A nanobody against a Rhizobium post-SET domain protein: reading the interface residue by residue

One lysine gives this binding site its character: a positive charge that several of the binder's side chains crowd around at once. It belongs to a post-SET domain-containing protein from Rhizobium, shown here perhaps as a single domain, and the binder is a nanobody. All structures and binding effects below are computed from models, not measured.

Target sequence: MKHPRSIDLRTEMSAPFKPARARDASYDLWRLIGDLPQYEIIGGTCAKCGHVGWLDMDMVRKKVGTNLSLSQFQPKLTCQCGNRECNRLMIGTLAR

Starting nanobody: QVQLQESGGGLVQAGGSLRLSCAASGSSISIDAVGWYRQAPGKQRELLASISSTSYTDYADSVKDRFTISRDNAKNTVYLQINSLKPEDTAVYYCNSERVTRRGEYYNYWGQGTQVTVSS

Modelled complex:
């Protein structure tokens, strides 16, 4: 059973497409979910299985709200392989 | 530069099977996480199955009991076994590989696609 506030990298919250480019979020942890522009999406890599997942930002905002920082968001990442720790937060940039 | 190439498609009768292959050119680059997708005319591309760099697999519910994804690291190849084929499985099948380096660099590669046509 998933924790109600967790965000799984493999679930139905997955974005329908992949970003054109991405970077890890280490320099962006101060940013709020609601401050990300329309062309950016959040995703991550699973520390255990290596899965790369991209999230539907409308569903993310609905689930955790807009006033959560990326540093507060990162520990909520989980993977259905069973891993809940140390997943790497990524920011992707969508194609024009 | 990594390029992916799908193979194994073709014309097959309903109830038949095919094994699709996804291989990377550029020889020294391992395929990491791979997903198989398909796109039929007039429909959106859909994810069918994925396999992580550590061989963890996942499947779309619509194909879970008929499709099997696997990898052969010695050949740097990922396979999709597609069984009990139906006319509605007719589509172009694509493989996609995503790689995140130790430095956090993201790479996303698609193949050109292979046609699968299922006749009744």
């Amino acid at each position: 059973m998933k924790h109600p506030r967790s965000i799984d990298l493999r679930t139905e919250m997955s974005a329908p497409f992949k970003p054109a480019r991405a970077r890890d979020a280490s320099y962006d942890l101060w940013r709020l979910i609601g401050d990300l522009p329309q062309y950016e999406i959040i995703g991550g890599t699973c520390a255990k299985c290596g899965h790369v997942g991209w999230l539907d930002m409308d569903m993310v905002r609905k689930k955790v709200g807009t006033n959560l920082s990326l540093s507060q968001f990162q520990p909520k990442l989980t993977c259905q392989c069973g891993n809940r720790e140390c997943n790497r937060l990524m920011i992707g940039t969508l194609a024009r | 530069q990594v390029q992916l190439q799908e193979s194994g498609g073709g014309l097959v009768q309903a109830g038949g099977s095919l094994r699709l292959s996804c291989a990377a050119s550029g020889s020294s680059i391992s395929i990491d996480a791979v997903g198989w997708y398909r796109q039929a005319p007039g429909k959106q591309r859909e994810l069918l199955a994925s396999i992580s760099s550590t061989s963890y697999t996942d499947y779309a519910d619509s194909v879970k009991d008929r499709f099997t994804i696997s990898r052969d690291n010695a050949k740097n190849t990922v396979y999709l076994q597609i069984n009990s084929l139906k006319p509605e499985d007719t589509a172009v099948y694509y493989c996609n590989s995503e790689r995140v380096t130790r430095r956090g660099e993201y790479y996303n590669y698609w193949g050109q696609g292979t046609q699968v046509t299922v006749s009744s």

The lysine is the target's Lys18. In the starting model, the binder's Glu98, in the CDR3 loop, forms a salt bridge with it and a hydrogen bond to the target's Trp54. Framework Tyr37 also hydrogen-bonds to Lys18, while Asn96, Asn108 and Trp110 lie against it. In CDR2, the side chains of Ser52 and Thr54 hydrogen-bond to the backbone of the target's Cys49. The starting design is the first reference, and a mutant replaces the reference only when it is predicted to bind better.

Q: The first mutant carries three substitutions: tyrosine 56 to phenylalanine in CDR2, and valine 100 to glycine and asparagine 108 to aspartate in CDR3. Tyr56 touches the target's Arg10 and Cys81 and hydrogen-bonds to the backbone of Gln80; Val100 sits against Thr45 and Met90; Asn108 rests on Lys18. What happens to binding?

A: The mutant is predicted to bind worse, so the reference stays. The model settles on no reliable arrangement, leaving no new contacts to read. Glycine removes the greasy side chain facing Thr45 and Met90, which may contribute, but the three changes cannot be separated.

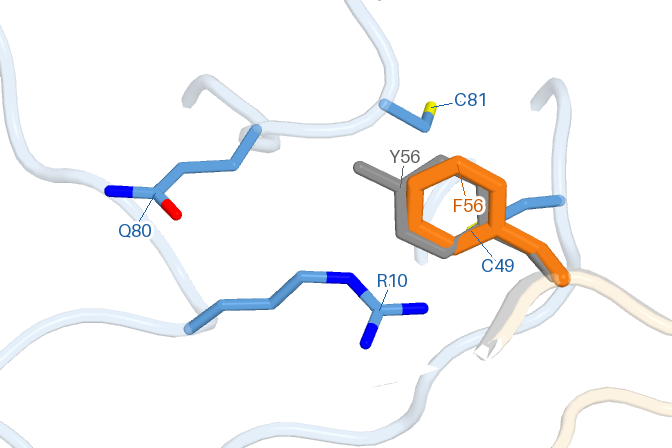
Tyrosine 56 to phenylalanine, with the mutant laid onto the earlier pose, near the target's Arg10, Cys49, Gln80 and Cys81; old side chain gray, new one orange, target residues blue. Only one of the repeated predictions is pictured each time, with dashes for its possible hydrogen bonds; the discussion ignores those that don't recur across predictions.

Q: Next comes a single substitution in CDR1, alanine 33 to glutamate. Ala33 makes only slight contact with the target's Gly50. What does a long, charged side chain do here?

A: Predicted affinity increases greatly, and Glu33 is carried into the reference. It hydrogen-bonds to the target's His51 and to the backbone of Val52, and lies against both residues. The likely reason is that a longer, polar side chain reaches partners that alanine cannot.

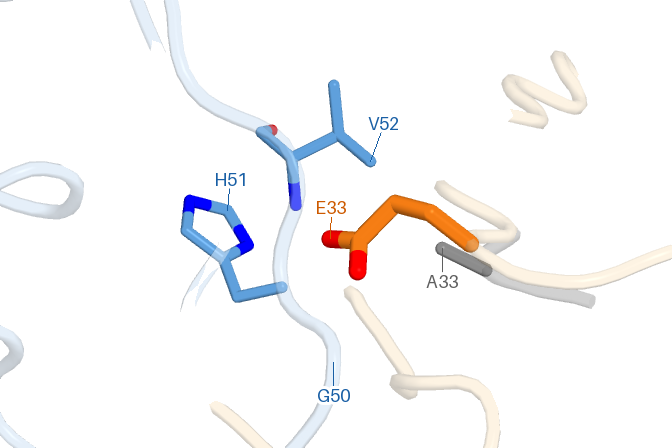
Alanine 33 to glutamate, beside the target's Gly50, His51 and Val52.

Q: In CDR2, threonine 54 to isoleucine is tried alone. Thr54 lies against the target's Cys49 and hydrogen-bonds to its backbone. Can a greasy side chain of similar size stand in?

A: This mutant is expected to be a much weaker binder, and the reference is kept. Ile54 still touches Cys49, but the hydrogen bond is gone, as isoleucine's side chain is nonpolar. That loss probably matters, though Glu33, Tyr56 and Val100 each lose a contact too.

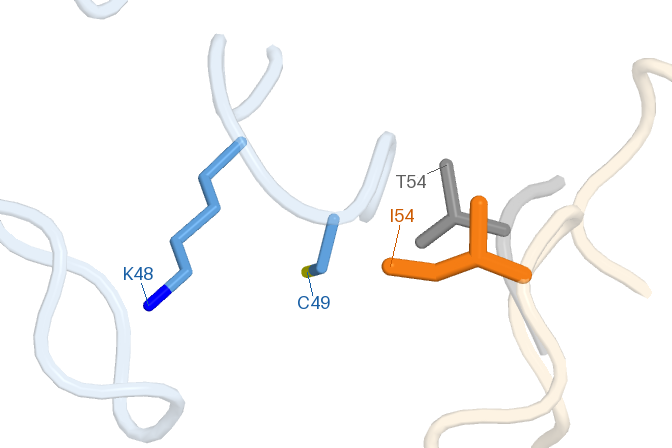
Threonine 54 to isoleucine, beside the target's Lys48 and Cys49.

Q: Arginine 102 to tyrosine changes the CDR3 loop. Arg102 meets the target's Arg88 through a backbone hydrogen bond, not through its side chain. Does the side chain matter?

A: Predicted binding is sharply reduced, and the reference stands. The modelled pose is unreliable, so the contacts do not explain why.

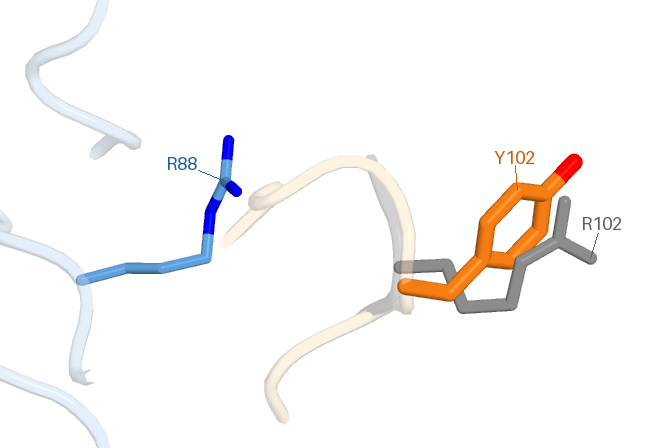
Arginine 102 to tyrosine, beside the target's Arg88.

Q: Three substitutions arrive together: threonine 54 to glycine, asparagine 96 to aspartate and glutamate 98 to tyrosine. Thr54 holds the backbone of the target's Cys49, Asn96 rests on Lys18, and Glu98 pairs with Lys18, touches Val52 and hydrogen-bonds to Trp54. How does the combination fare?

A: It ranks far lower in predicted binding, and the reference is unchanged. No dependable pose emerges. Tyrosine cannot supply the negative charge that glutamate offers Lys18, a plausible part of the loss, but the shares of the three changes remain unknown.

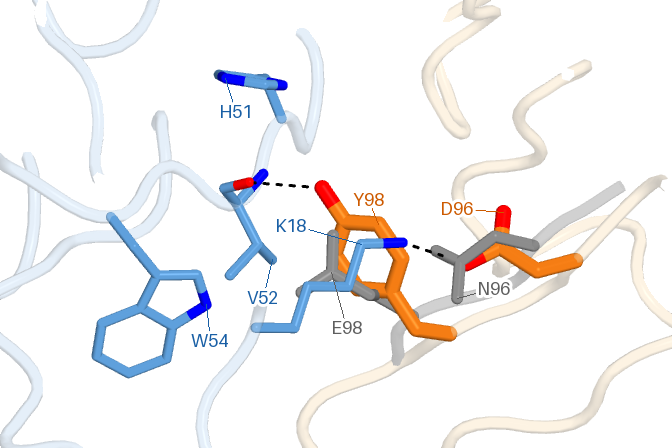
Glutamate 98 to tyrosine and asparagine 96 to aspartate, near the target's Lys18, His51, Val52 and Trp54.

Q: Another triple mutant combines isoleucine 31 to glycine and glutamate 33 to leucine in CDR1 with threonine 101 to aspartate in CDR3. Ile31 has no steady target contact, Glu33 engages His51 and Val52, and Thr101 makes a backbone hydrogen bond to the target's Arg88. What follows?

A: The mutant is predicted to bind worse, and Glu33 remains in the reference. Leu33 touches only Val52, Asp101 hardly meets Arg88, and Gly31 has no steady contact. The binder's Asp58 gains a salt bridge with the target's Arg10, but this does not compensate. Nonpolar leucine cannot replace glutamate's hydrogen bonds, which may be one cause among several.

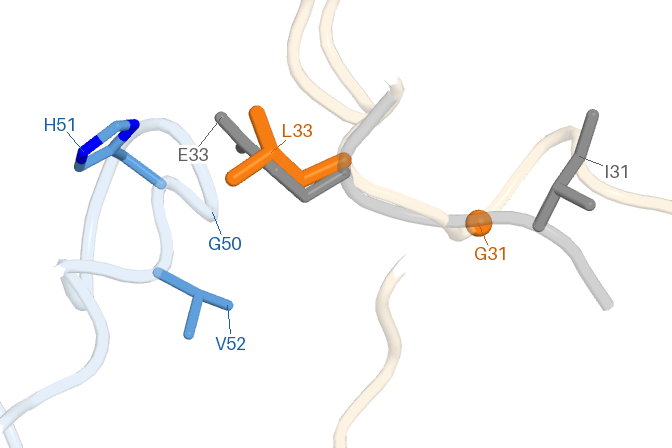
Glutamate 33 to leucine and isoleucine 31 to glycine, near the target's Gly50, His51 and Val52.

Q: Aspartate 58 to phenylalanine is a lone CDR2 substitution. Asp58 lies at the edge of the site, making slight contact with the target's Arg10 and Gln80. What does an aromatic ring change?

A: Predicted binding is essentially unchanged, so the reference keeps Asp58. The binder adopts a different pose, in which Phe58 sits against the target's Pro19 and Ala20. The ring may find nonpolar surface there, but with no net gain.

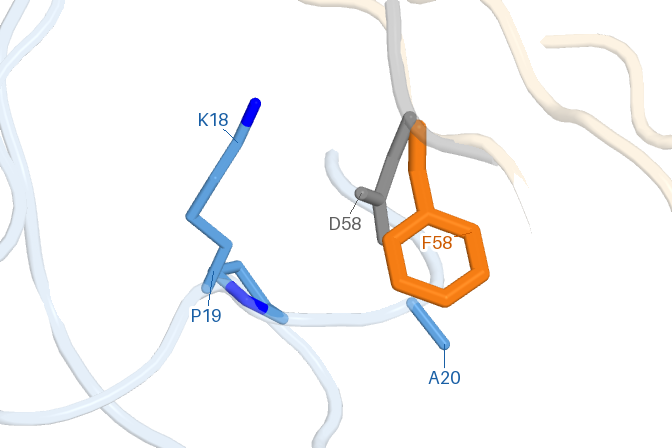
Aspartate 58 to phenylalanine, with the old binder laid onto the new pose, near the target's Lys18, Pro19 and Ala20.

Q: Glutamate 98 to aspartate keeps the negative charge but shortens the side chain. Glu98 binds Lys18 and Trp54 and touches Val52. Is charge alone enough?

A: Predicted affinity decreases, and Glu98 stays. Asp98 keeps every one of those contacts, so the cause is not local. Elsewhere, Tyr37 loses its hydrogen bond to Lys18 and Ser52 its bond to the backbone of Cys49; the shorter side chain may draw the binder into a slightly less favorable position.

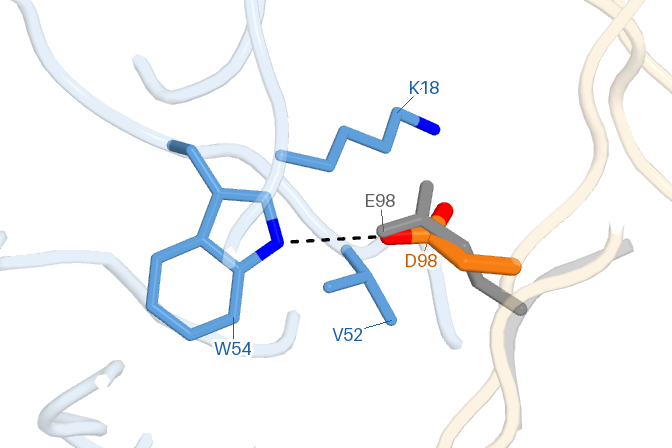
Glutamate 98 to aspartate, beside the target's Lys18, Val52 and Trp54.

Q: Position 33 returns with glutamate 33 to threonine. Glu33 hydrogen-bonds to the target's His51 and to the backbone of Val52. Can a small, uncharged polar residue do the same work?

A: It is expected to be a much weaker binder, and the reference retains Glu33. Thr33 hydrogen-bonds to the backbone of Gly50 and Val52 but no longer engages His51. Threonine is probably too short to match glutamate's reach.

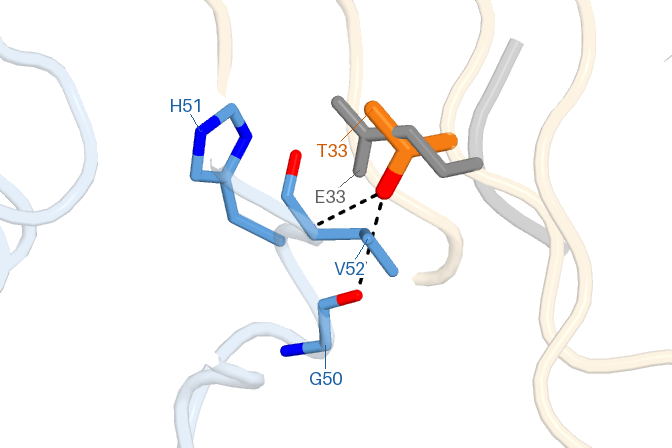
Glutamate 33 to threonine, beside the target's Gly50, His51 and Val52.

Q: Three CDR3 substitutions come next: valine 100 to tryptophan, threonine 101 to aspartate and tyrosine 106 to glutamate. Val100 sits among the target's Thr45, Val52 and Met90; Thr101 bonds to Arg88 through its backbone; Tyr106 covers Pro19, Arg21, Ala22 and Trp54, with a hydrogen bond to Trp54. Does the loop tolerate this?

A: The mutant ranks far lower in predicted binding, leaving the reference as it was. Its pose cannot be trusted. Glutamate gives up the aromatic surface that tyrosine offers Pro19 and Trp54, a possible factor, but no single change can be blamed.

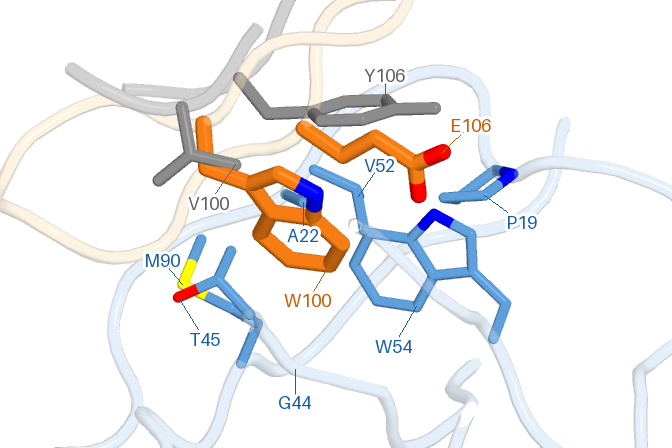
Valine 100 to tryptophan and tyrosine 106 to glutamate, with the mutant laid onto the earlier pose, near the target's Pro19, Ala22, Gly44, Thr45, Val52, Trp54 and Met90.

Q: Serine 52 to threonine, threonine 54 to serine and glutamate 98 to glutamine are combined. Ser52 and Thr54 both touch the target's Cys49 and hydrogen-bond to its backbone; Glu98 engages Lys18, Val52 and Trp54. What do these close relatives do?

A: The mutant is predicted to bind better, and all three substitutions enter the reference. Thr52 and Ser54 keep their bonds to Cys49, and Thr52 also reaches His51. Gln98 loses the salt bridge but gains a hydrogen bond to the backbone of Val52. Threonine's extra bulk may help at 52, though the gain belongs to the set.

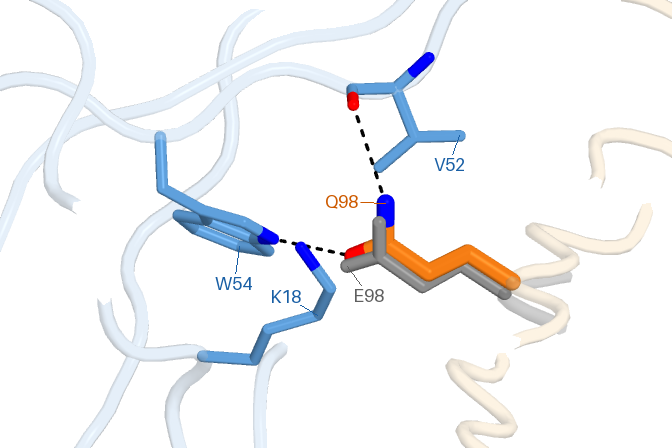
Glutamate 98 to glutamine, beside the target's Lys18, Val52 and Trp54.

Q: Asparagine 108 to aspartate is now tested alone. Asn108 lies against the target's Lys18. Does a negative charge beside a lysine help?

A: Predicted binding is reduced, and Asn108 is kept. Asp108 does form a salt bridge with Lys18, and Asn96 gains a hydrogen bond to the same lysine, so the contacts do not explain the loss.

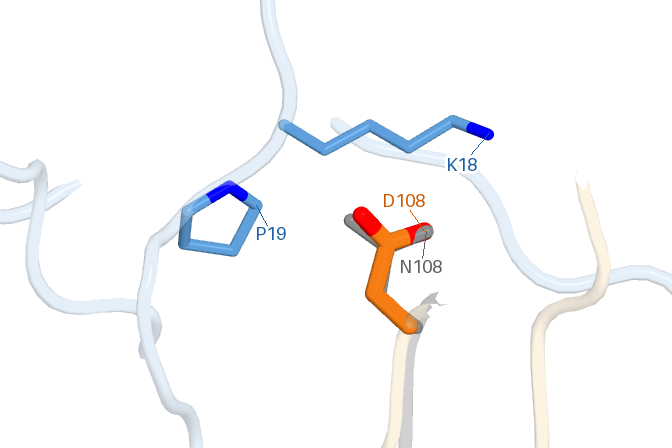
Asparagine 108 to aspartate, beside the target's Lys18 and Pro19.

Q: This mutant joins tyrosine 56 to serine and aspartate 58 to tyrosine in CDR2 with tyrosine 106 to valine in CDR3. Tyr56 touches Arg10, Cys49 and Cys81 and hydrogen-bonds to the backbone of Gln80 and Cys81; Asp58 grazes Arg10 and Gln80; Tyr106 covers Pro19, Ala22 and Trp54. What is the effect?

A: The mutant is expected to be a far weaker binder, and the reference holds. The model gives no trustworthy pose. Two tyrosines that cover much of the target give way to smaller side chains, a likely but unproven cause.

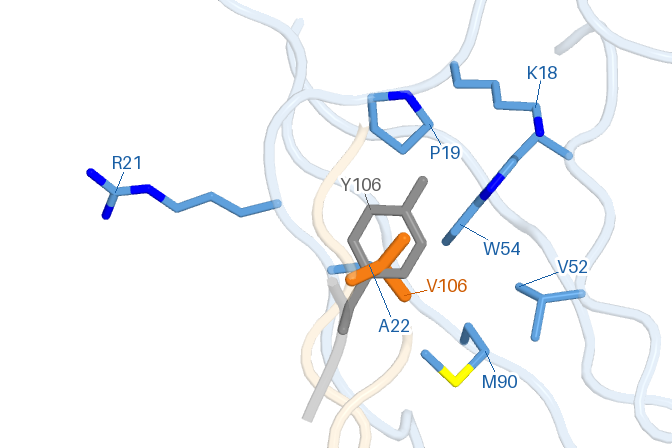
Tyrosine 106 to valine, near the target's Lys18, Pro19, Arg21, Ala22, Val52, Trp54 and Met90.

Q: Serine 54 to phenylalanine, aspartate 58 to glutamine and arginine 102 to glutamine are tried together. Ser54 hydrogen-bonds to the backbone of Cys49, Asp58 grazes Arg10 and Gln80, and Arg102 bonds to Arg88 through its backbone. Do the new contacts pay?

A: The mutant is predicted to bind worse, and none of the three is adopted. Phe54 spreads over Lys48, Cys49 and Gly50 but loses the hydrogen bond, which its nonpolar side chain cannot make. Gln58 gains hydrogen bonds to Arg10 and Gln80, and Gln102 keeps the backbone bond to Arg88. The lost bond at 54 may weigh most, but this is not isolated.

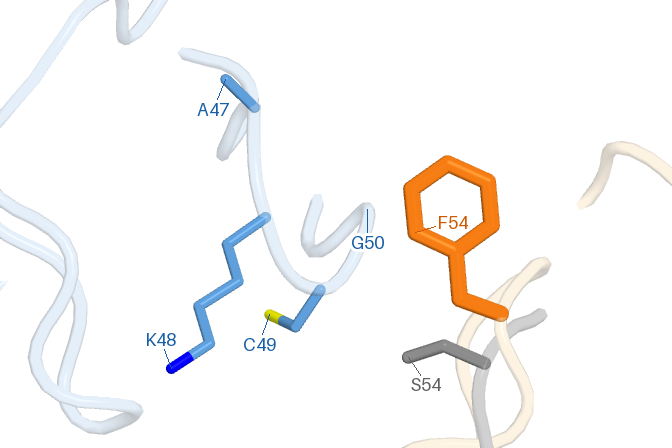
Serine 54 to phenylalanine, near the target's Ala47, Lys48, Cys49 and Gly50.

Q: Aspartate 58 to phenylalanine and arginine 102 to tyrosine return, now joined with glutamine 98 to glutamate. Asp58 grazes Arg10 and Gln80, Gln98 engages Lys18, Val52 and Trp54, and Arg102 has its backbone bond to Arg88. Does the new company matter?

A: Predicted affinity increases, and all three join the reference. Phe58 lies against Arg10, Glu98 regains its salt bridge with Lys18, and Tyr102 keeps the backbone bond. Glu33 also gains a salt bridge with Arg10. The restored charge pairing at Lys18 may help, but the credit is shared.

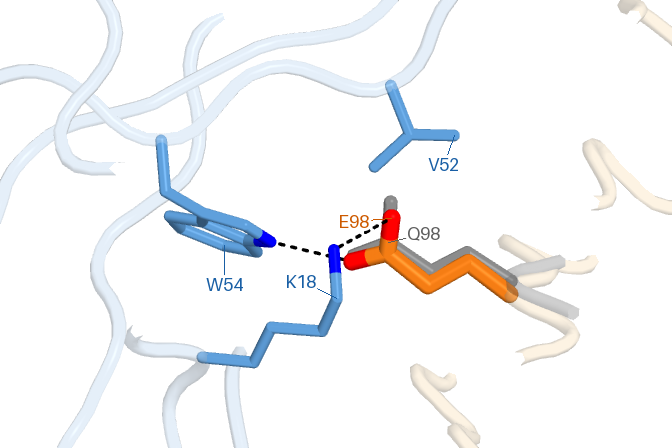
Glutamine 98 to glutamate, beside the target's Lys18, Val52 and Trp54.

Q: Arginine 103 to glycine alters CDR3 alone. Arg103 makes only marginal contact with the target's Arg88. Is it dispensable?

A: Predicted binding is greatly reduced, and Arg103 stays. The pose shifts, and Ser54 loses its hydrogen bond to the backbone of Cys49. Since Arg103 itself touches so little, the effect is probably indirect; glycine, with no side chain, may leave the loop too flexible.

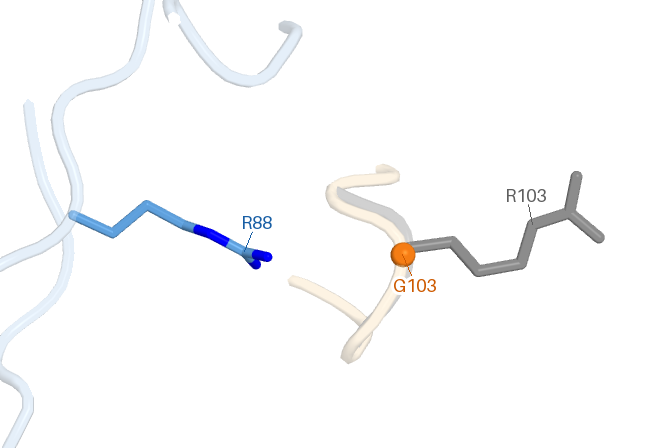
Arginine 103 to glycine, beside the target's Arg88.

Q: Phenylalanine 58 to asparagine is a single CDR2 substitution. Phe58 lies against the target's Arg10. Will a small polar residue serve as well?

A: The mutant ranks lower in predicted binding, and Phe58 is retained. Asn58 still touches Arg10, but it is smaller and lacks the aromatic ring, so it probably covers less of the arginine.

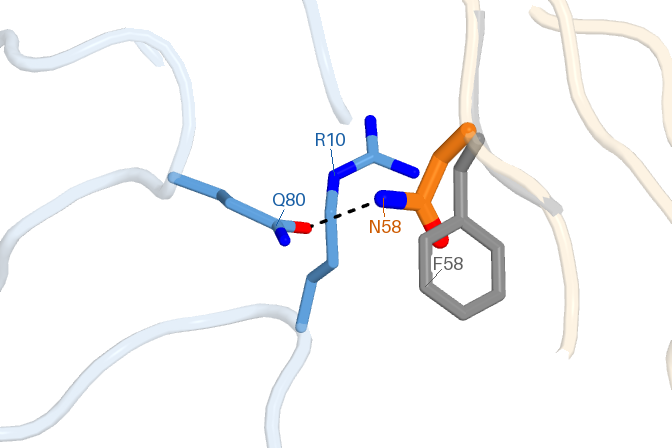
Phenylalanine 58 to asparagine, beside the target's Arg10 and Gln80.

The last reference is therefore the best design overall, and it is predicted to bind far better than the start. It carries glutamate 33, threonine 52, serine 54, phenylalanine 58 and tyrosine 102, with glutamate 98 as in the original.

Final nanobody: QVQLQESGGGLVQAGGSLRLSCAASGSSISIDEVGWYRQAPGKQRELLASITSSSYTFYADSVKDRFTISRDNAKNTVYLQINSLKPEDTAVYYCNSERVTYRGEYYNYWGQGTQVTVSS

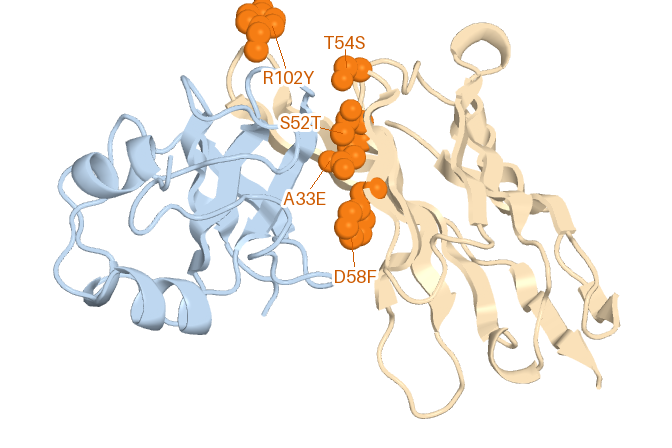
The whole final complex, target pale blue and binder pale orange, with the side chains that differ from the start as orange spheres.

What does this target want from a binder? The predictions favor a long, negatively charged side chain at position 33, where glutamate meets His51, Val52 and Arg10; alanine and threonine each do clearly worse. Lys18 favors glutamate at 98 over the shorter aspartate, while glutamine is tolerated in one improved combination. More negative charge is not automatically better: aspartate at 108 pairs with Lys18 and still ranks lower.

Along Cys49, the predictions favor small hydroxyl side chains at 52 and 54 that can bond to its backbone. Isoleucine at 54 is best avoided, and phenylalanine there also appears in a weaker combination. At 58, phenylalanine over Arg10 is preferred to asparagine in the final setting, although it brought no gain on its own earlier. Tyrosine at 102 likewise depends on its surroundings, failing alone and succeeding in company.

Keeping Tyr56, Val100 and Tyr106 looks prudent, since every mutant that replaces one ranks lower, though always alongside other changes. Arg103 deserves the same care despite its faint contact, because glycine there is predicted to upset the whole pose.